# Reading the interface between a minibinder and an NTF2 family protein

The target is a nuclear transport factor 2 (NTF2) family protein from Alphaproteobacteria: MLAIETLKRALEGRDNRALSEFYADDATLIVMSKDSPPRSPRTISGRTAISAYYDEVCRRDMKHELVAGVADDSHLAFTEACAYPDGTRVFCSAMAELLEGKIKRQTNVQVWDA

The starting design is an 80-residue minibinder: MKKKKLIELIQYEAELYQDLDEIKDEDLKKAFKAFAKLAAAFVDELYAQADKMSEEDLDEIAEATLEAHQKFYEDLKKKQ

Backbone model:
């Protein structure tokens, strides 16, 4: 069972290994952002690719805050606020389906400081 | 009209709060309240950045947000 507090610690600690362990082997992560808008989203298939994505994200010099989250045995939603040292901010809405306590499919939509 | 999709998203967010009183299962009600709160926080941030975004980016992000939030809410509601 996925616990929001455990997710919060992994996100805010930039713990890429812990983050990748939330995902099923065949999970799909879809990221919609300024660089990958909804018409051409970044689709990351499989835990190995998702782990590489989190390696990339966790290398960034930015602070992460899990602002709010809700989970049950088959659903997870959370919002994350991120800030760079120069004050640039990114805010993310993540919606996920869980299977056997792991994230099977997750969609992230971001809004950013222009 | 600029911000059309954002306005639809804000209206949807307001409707979520109206549904909460009709939920009888307390654990499910807690989950819906938590979802409504996180959805509102994201929509507030999108609204704050809207004037800095192109119309195309705003429409696409707002529509993608609406679709994701609606799907999650409806899936959660089916557990009722």
């Amino acid at each position: 069972m996925l616990a929001i507090e455990t997710l919060k610690r992994a996100l805010e600690g930039r713990d890429n290994r812990a983050l990748s362990e939330f995902y099923a082997d065949d999970a799909t992560l879809i990221v919609m952002s300024k660089d990958s808008p909804p018409r051409s989203p970044r689709t990351i298939s499989g835990r190995t690719a998702i782990s590489a994505y989190y390696d990339e994200v966790c290398r960034r010099d930015m602070k992460h805050e899990l602002v709010a989250g809700v989970a049950d045995d088959s659903h997870l939603a959370f919002t994350e606020a991120c800030a760079y040292p120069d004050g640039t901010r990114v805010f993310c809405s993540a919606m996920a389906e869980l299977l056997e306590g792991k994230i099977k499919r997750q969609t992230n939509v971001q809004v950013w400081d222009a | 009209m600029k911000k059309k999709k954002l306005i639809e998203l804000i209206q949807y967010e307001a409707e979520l709060y109206q549904d909460l009183d009709e939920i009888k299962d307390e654990d499910l009600k807690k989950a819906f309240k938590a979802f409504a709160k996180l959805a509102a926080a994201f929509v507030d941030e999108l609204y704050a950045q809207a004037d800095k975004m192109s119309e195309e980016d705003l429409d696409e992000i707002a529509e993608a947000t609406l679709e994701a939030h609606q799907k999650f809410y409806e899936d959660l509601k089916k557990k009722q």

The binder's helices 2 and 3 lie across the target's strands, which present V70, H75, A77, F91, M95 and V109 to W112, and reach the target loop carrying P38 and R39. Every structure and binding outcome here is a computational prediction, not a measurement. Each step edits the baseline, the best design so far.

## The R39 loop and the H75 patch

Problem 1. Binder E60, on helix 3, rests against target P38 and R39 and forms a salt bridge with R39. Does E60Y hurt binding?

Solution. Yes, predicted binding falls sharply, and no reliable complex emerges. A bulky ring may be a poor substitute for a slim polar side chain beside this loop.

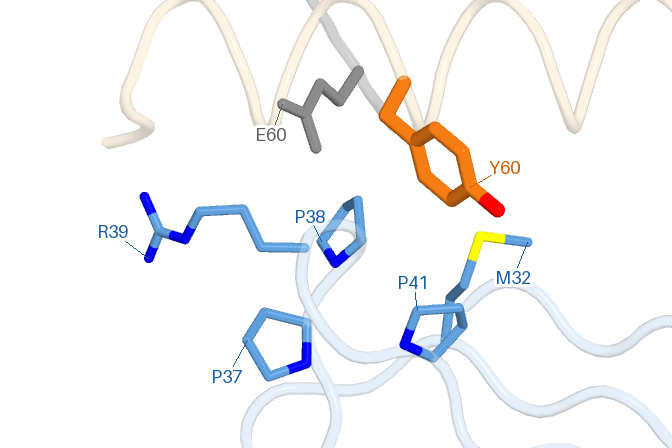
E60Y near target P37, P38 and R39, with the old side chain gray, the new one orange and target residues blue. Each close-up shows one of several predicted models, with close polar atoms joined by dashes; some don't hold up in repeat predictions, and the text doesn't count them.

Problem 2. Binder F72, on helix 3, sits against target V70, H75, L76, A77 and M95. Is F72A tolerated without loss of affinity?

Solution. No, much of the predicted affinity is lost, and the binder has no dependable placement. Alanine probably leaves this largely hydrophobic patch unfilled.

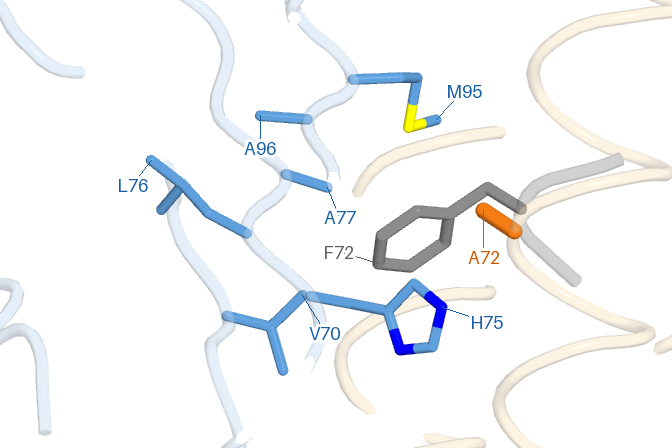
F72A with target V70, H75, L76, A77 and M95.

Problem 3. Binder D75, on helix 3, touches target H75 and lies near the similarly charged target E97. Is D75S a gain or a loss?

Solution. Seemingly a large gain in predicted binding, and D75S enters the baseline. Serine keeps the contact with target H75 and adds a hydrogen bond to it. Relief of repulsion from E97 is a likely cause. The gain comes despite lost polar links to target R89, S93 and D113.

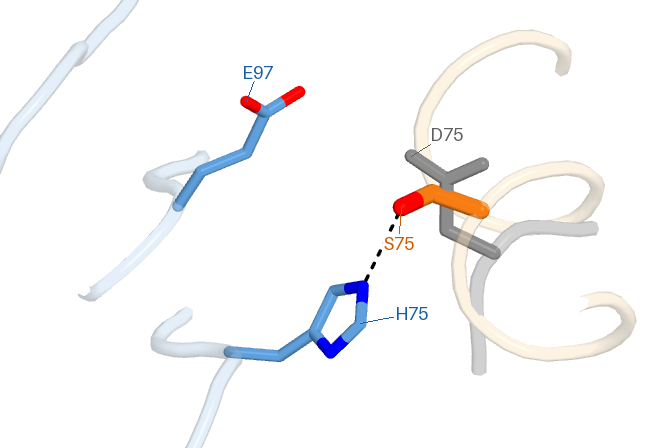
D75S with target H75 and E97.

## Across the strands

Problem 4. Binder E45, on helix 2, contacts target F91 and V111. How does E45F rank against the baseline?

Solution. Far below it in predicted binding. The ring keeps those partners and reaches target R89, while binder F42 loses target Q110. The contacts do not clearly explain so large a drop.

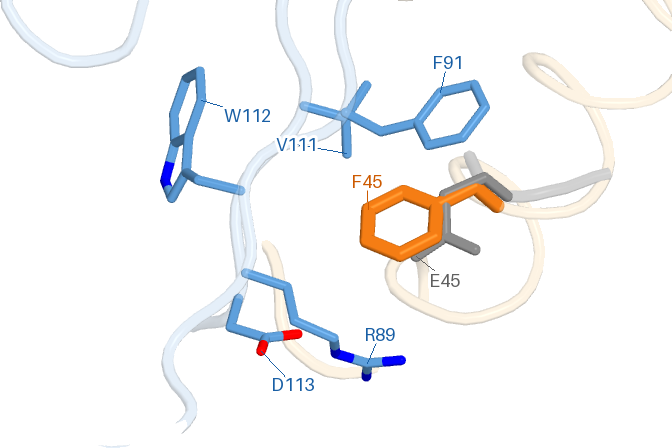
E45F with target R89, F91 and V111.

Problem 5. Binder H69, on helix 3, leans on target M95. Does H69F improve binding?

Solution. No, predicted binding is on a par, and the baseline stands. Phenylalanine touches target S93 as well as M95, but binder F35 loses M95. Gains and losses may cancel.

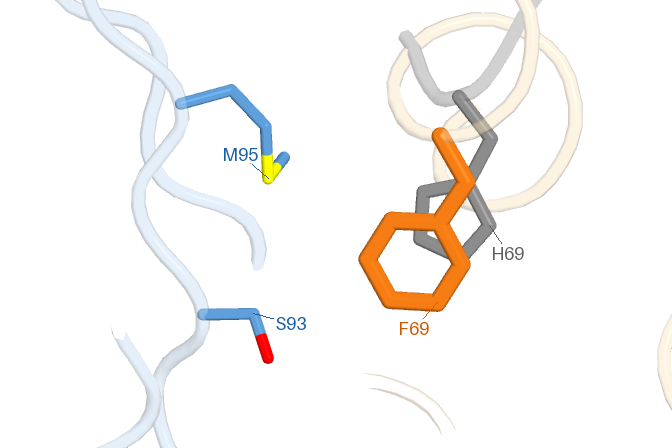
H69F with target S93 and M95.

Problem 6. Binder L76, on helix 3, lies against target H75. Does L76H hurt binding?

Solution. Yes, predicted binding suffers badly. Histidine hydrogen-bonds to target D72 and H75, while binder K79 loses its salt bridge with target D73. The new bonds may not repay the cost of replacing a nonpolar, helix-favoring leucine.

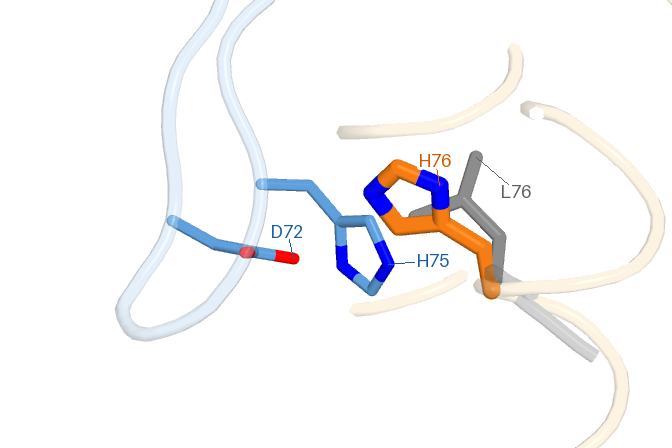
L76H with target D72 and H75.

## Around W112 and the middle of helix 2

Problem 7. Binder I61, on helix 3, touches only target W112 in the baseline. Is I61W tolerated without loss of affinity?

Solution. Yes, predicted affinity even improves, and I61W joins D75S in the baseline. Tryptophan reaches target M32, S33, P37, P38, V109, Q110 and W112. Its broad ring appears to fill a space between loop and strand that isoleucine leaves open.

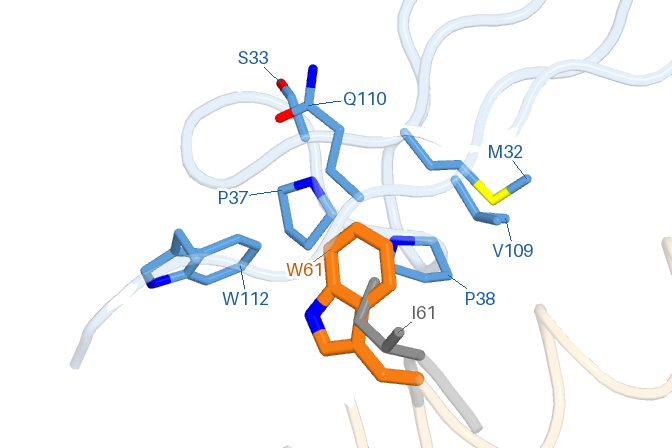
I61W with target M32, P37, P38, V109 and W112.

Problem 8. Binder F42, on helix 2, covers target F91, S93 and V109 to V111. Is F42H a gain or a loss?

Solution. Seemingly neither: the prediction is a wash, so F42 stays. Histidine keeps the same partners and hydrogen-bonds to target S93, suggesting that a flat ring suits this spot even when somewhat polar.

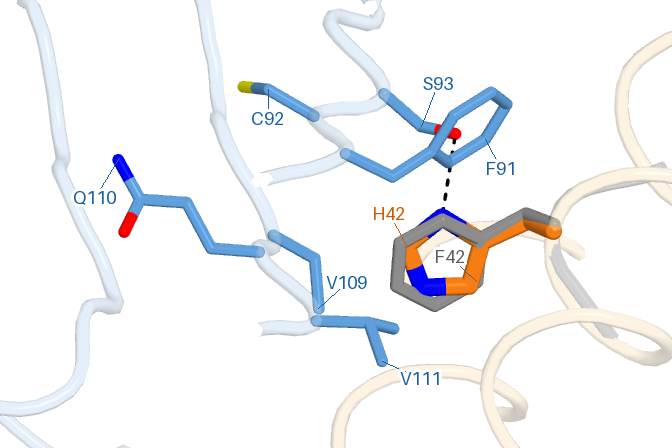
F42H with target F91, S93, V109 and V111.

Problem 9. Binder L38, on helix 2, contacts target A68 and A77 to T79, while binder W61 spans the loop and strand around target W112. How does L38I+W61I rank against the baseline?

Solution. Below it in predicted binding. I38 gains target G69 and V70 but loses T79, and I61 retains only target W112. Undoing step 7 plausibly explains the decline, though the effect of L38I is not isolated.

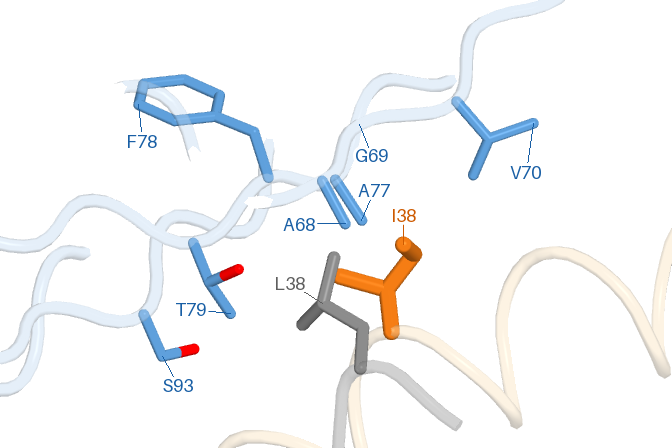
L38I with target A68, V70, A77, F78 and T79.

## The face of helix 3

Problem 10. Binder E60 now hydrogen-bonds to the backbone of target R39 as well as pairing with its charge, and binder H69 touches target M95. Does E60H+H69M improve binding?

Solution. No, predicted binding declines steeply, with no trustworthy pose. A ring at position 60 recalls step 1, but either edit could be responsible.

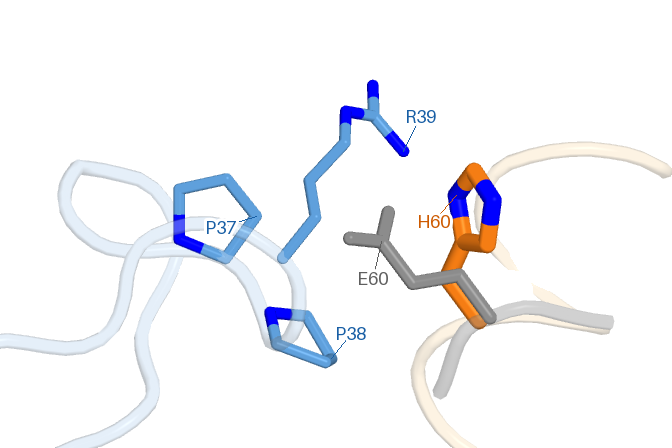
E60H with target P37, P38 and R39.

Problem 11. Binder F72 rests on target H75, L76, A77 and M95. Does F72L hurt binding?

Solution. Yes, predicted binding is far weaker, and the complex is too uncertain to interpret. Taken with F72A, this suggests that the patch needs the size or flat shape of the ring, beyond simple hydrophobicity.

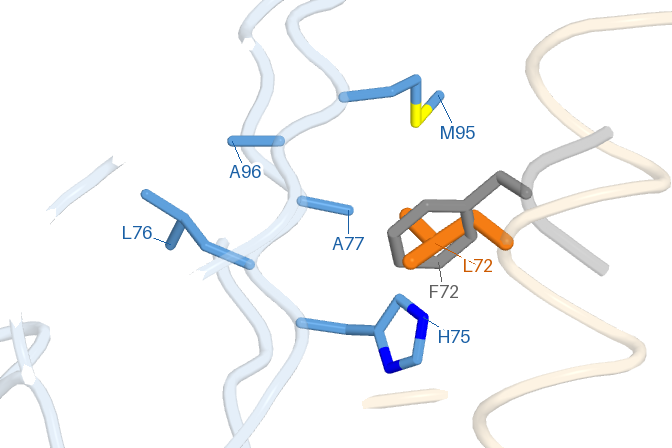
F72L with target H75, L76, A77 and M95.

Problem 12. Binder E60 meets the target loop through packing on P38 and R39, a salt bridge and a backbone hydrogen bond. Is E60Q tolerated without loss of affinity?

Solution. Yes, predicted affinity is about unchanged, and the baseline keeps E60. Glutamine gives up the salt bridge but preserves the packing and the bond to the backbone of target R39. Shape and hydrogen bonding seem to matter more than negative charge.

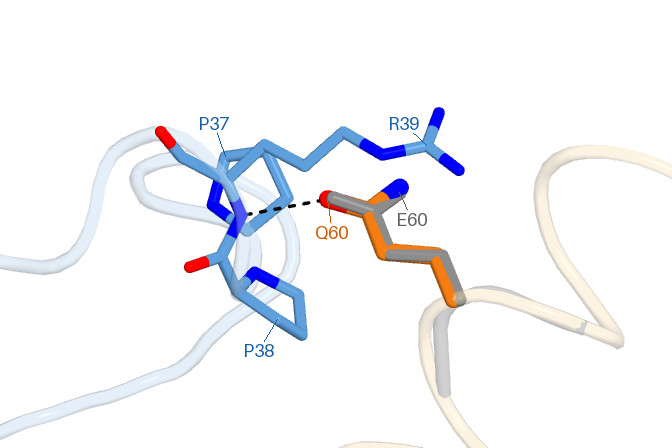
E60Q with target P37, P38 and R39.

Problem 13. Binder T65, on helix 3, only grazes target V109. Is T65L a gain or a loss?

Solution. Seemingly a large loss in predicted binding, with no credible docked arrangement. Leucine may crowd the interface, though there are no contacts to confirm this.

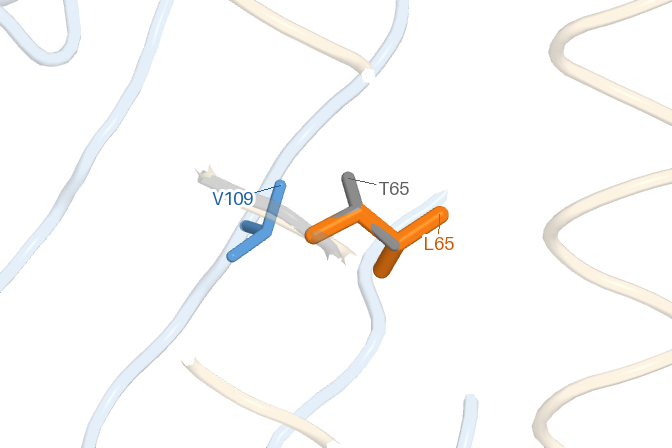
T65L with target V109.

## Along helix 2 and beside the R39 loop

Problem 14. On helix 2, binder A34 touches target V70, and binder F42 covers target F91, S93 and V109 to V111. How does A34F+F42K rank against the baseline?

Solution. Far below it in predicted binding, with no settled pose. Putting a charged lysine on a largely nonpolar surface is a plausible cause, but neither edit is tested alone.

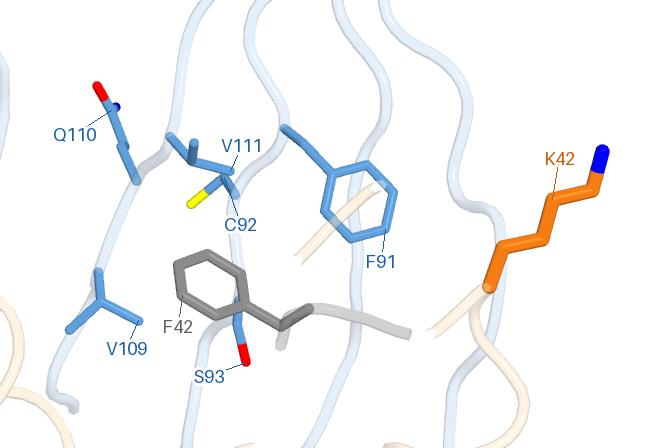
F42K, laid onto the earlier design's pose, with target F91, S93, V109 and V111.

Problem 15. Binder A34 contacts target V70, while binder Q49, on helix 2, touches target V111 and W112 and hydrogen-bonds to the backbone of A114. Does A34Y+Q49R improve binding?

Solution. No, predicted binding is comparable, and neither edit is kept. Y34 still touches only target V70. R49 bonds to the backbone of target W112 and forms a salt bridge with D113, but nearby target R89 may offset that attraction.

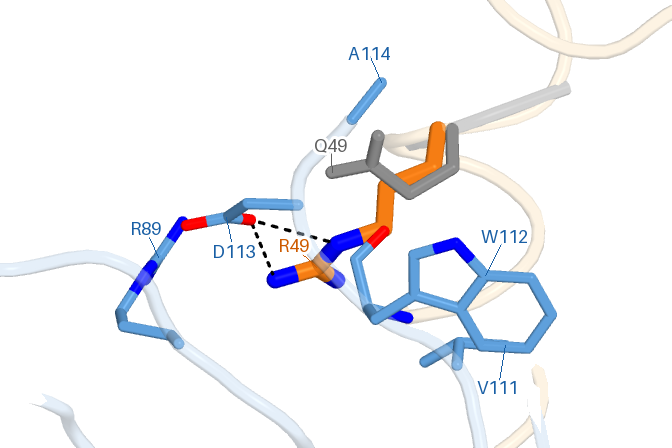
Q49R with target R89, V111, W112 and D113.

Problem 16. Binder Q49 meets the target's tail at V111, W112 and A114. Does Q49E hurt binding?

Solution. No, predicted binding is essentially unchanged, and Q49 stays. Glutamate keeps only target V111 and sits near the negative D113. With step 15, this suggests that charge here matters little.

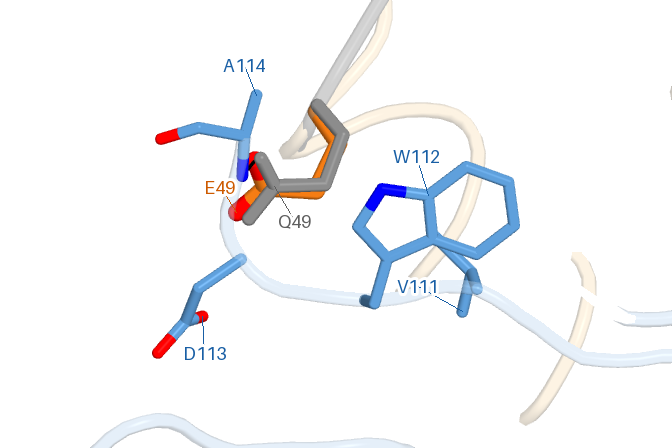
Q49E with target V111, W112, D113 and A114.

Problem 17. Binder E60 lies on target P38 and R39, bonding to both the side chain and backbone of R39. Is E60R tolerated without loss of affinity?

Solution. No, predicted affinity drops heavily. Arginine keeps the packing but loses both bonds and brings positive charge beside target R39. Since neutral glutamine is tolerated, repulsion and the missing backbone bond are the likely causes.

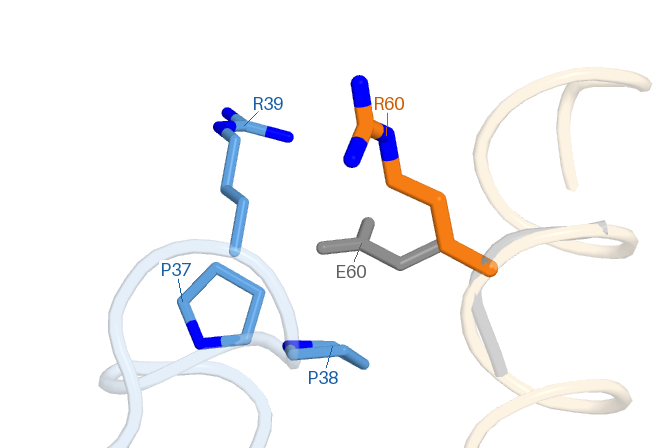
E60R with target P37, P38 and R39.

Problem 18. On helix 2, binder A31 just brushes target V70, and binder A34 rests on it. Is A31F+A34E a gain or a loss?

Solution. Seemingly a gain in predicted binding, and both edits enter the baseline. F31 spreads over target V70, A71, D72 and H75, while E34 keeps the contact with V70. The ring's added coverage may help, but the two contributions cannot be separated.

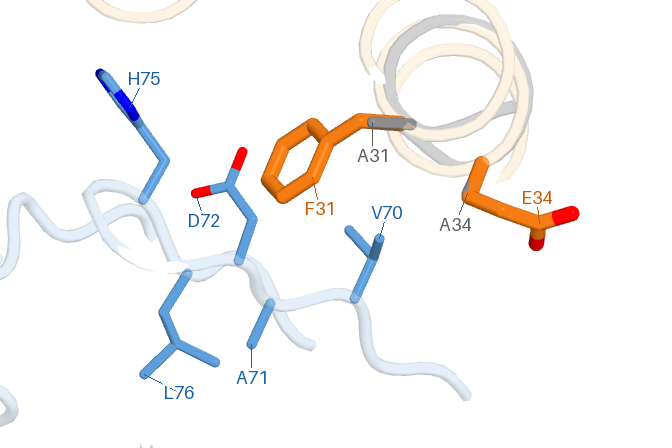
A31F+A34E with target V70, A71, D72 and H75.

## The whole interface

The best design carries A31F+A34E+I61W+D75S and is predicted to bind far better than the start, with a confidently modelled interface: MKKKKLIELIQYEAELYQDLDEIKDEDLKKFFKEFAKLAAAFVDELYAQADKMSEEDLDEWAEATLEAHQKFYESLKKKQ

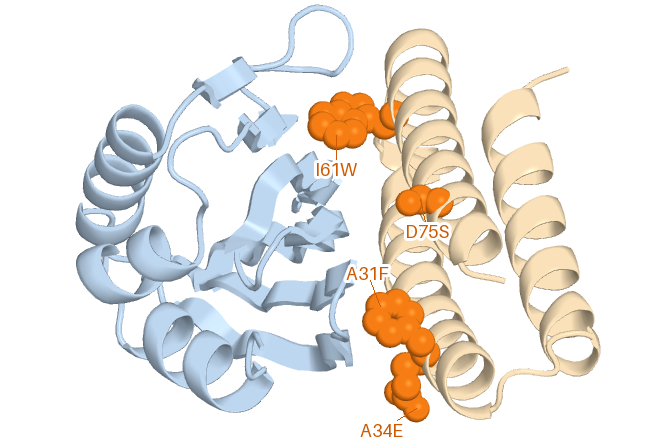
The final complex, with the target pale blue, the binder pale orange and side chains that differ from the start as orange spheres.

The predictions favor rings at the binder's main packing positions: F72 against target H75, A77 and M95, W61 between the P38 loop and W112, and phenylalanine or histidine at 42 over target F91 and V109. F31, paired with E34, extends coverage around target V70.

Among the binder's polar positions, they favor glutamate or glutamine at 60, bonded to the backbone of target R39, and a small neutral serine at 75, beside target H75 and E97. Binder position 49 appears flexible about charge, and 69 accepts histidine or phenylalanine.

In the binder, the predictions argue against shrinking F72 or W61, placing tyrosine or arginine at 60, or keeping an acid at 75. They also disfavor phenylalanine at 45, leucine at 65 and histidine at 76, and more tentatively lysine at 42. Extra bulk or hydrogen bonds alone do not ensure better predicted binding: each side chain has to suit the space and charge around it.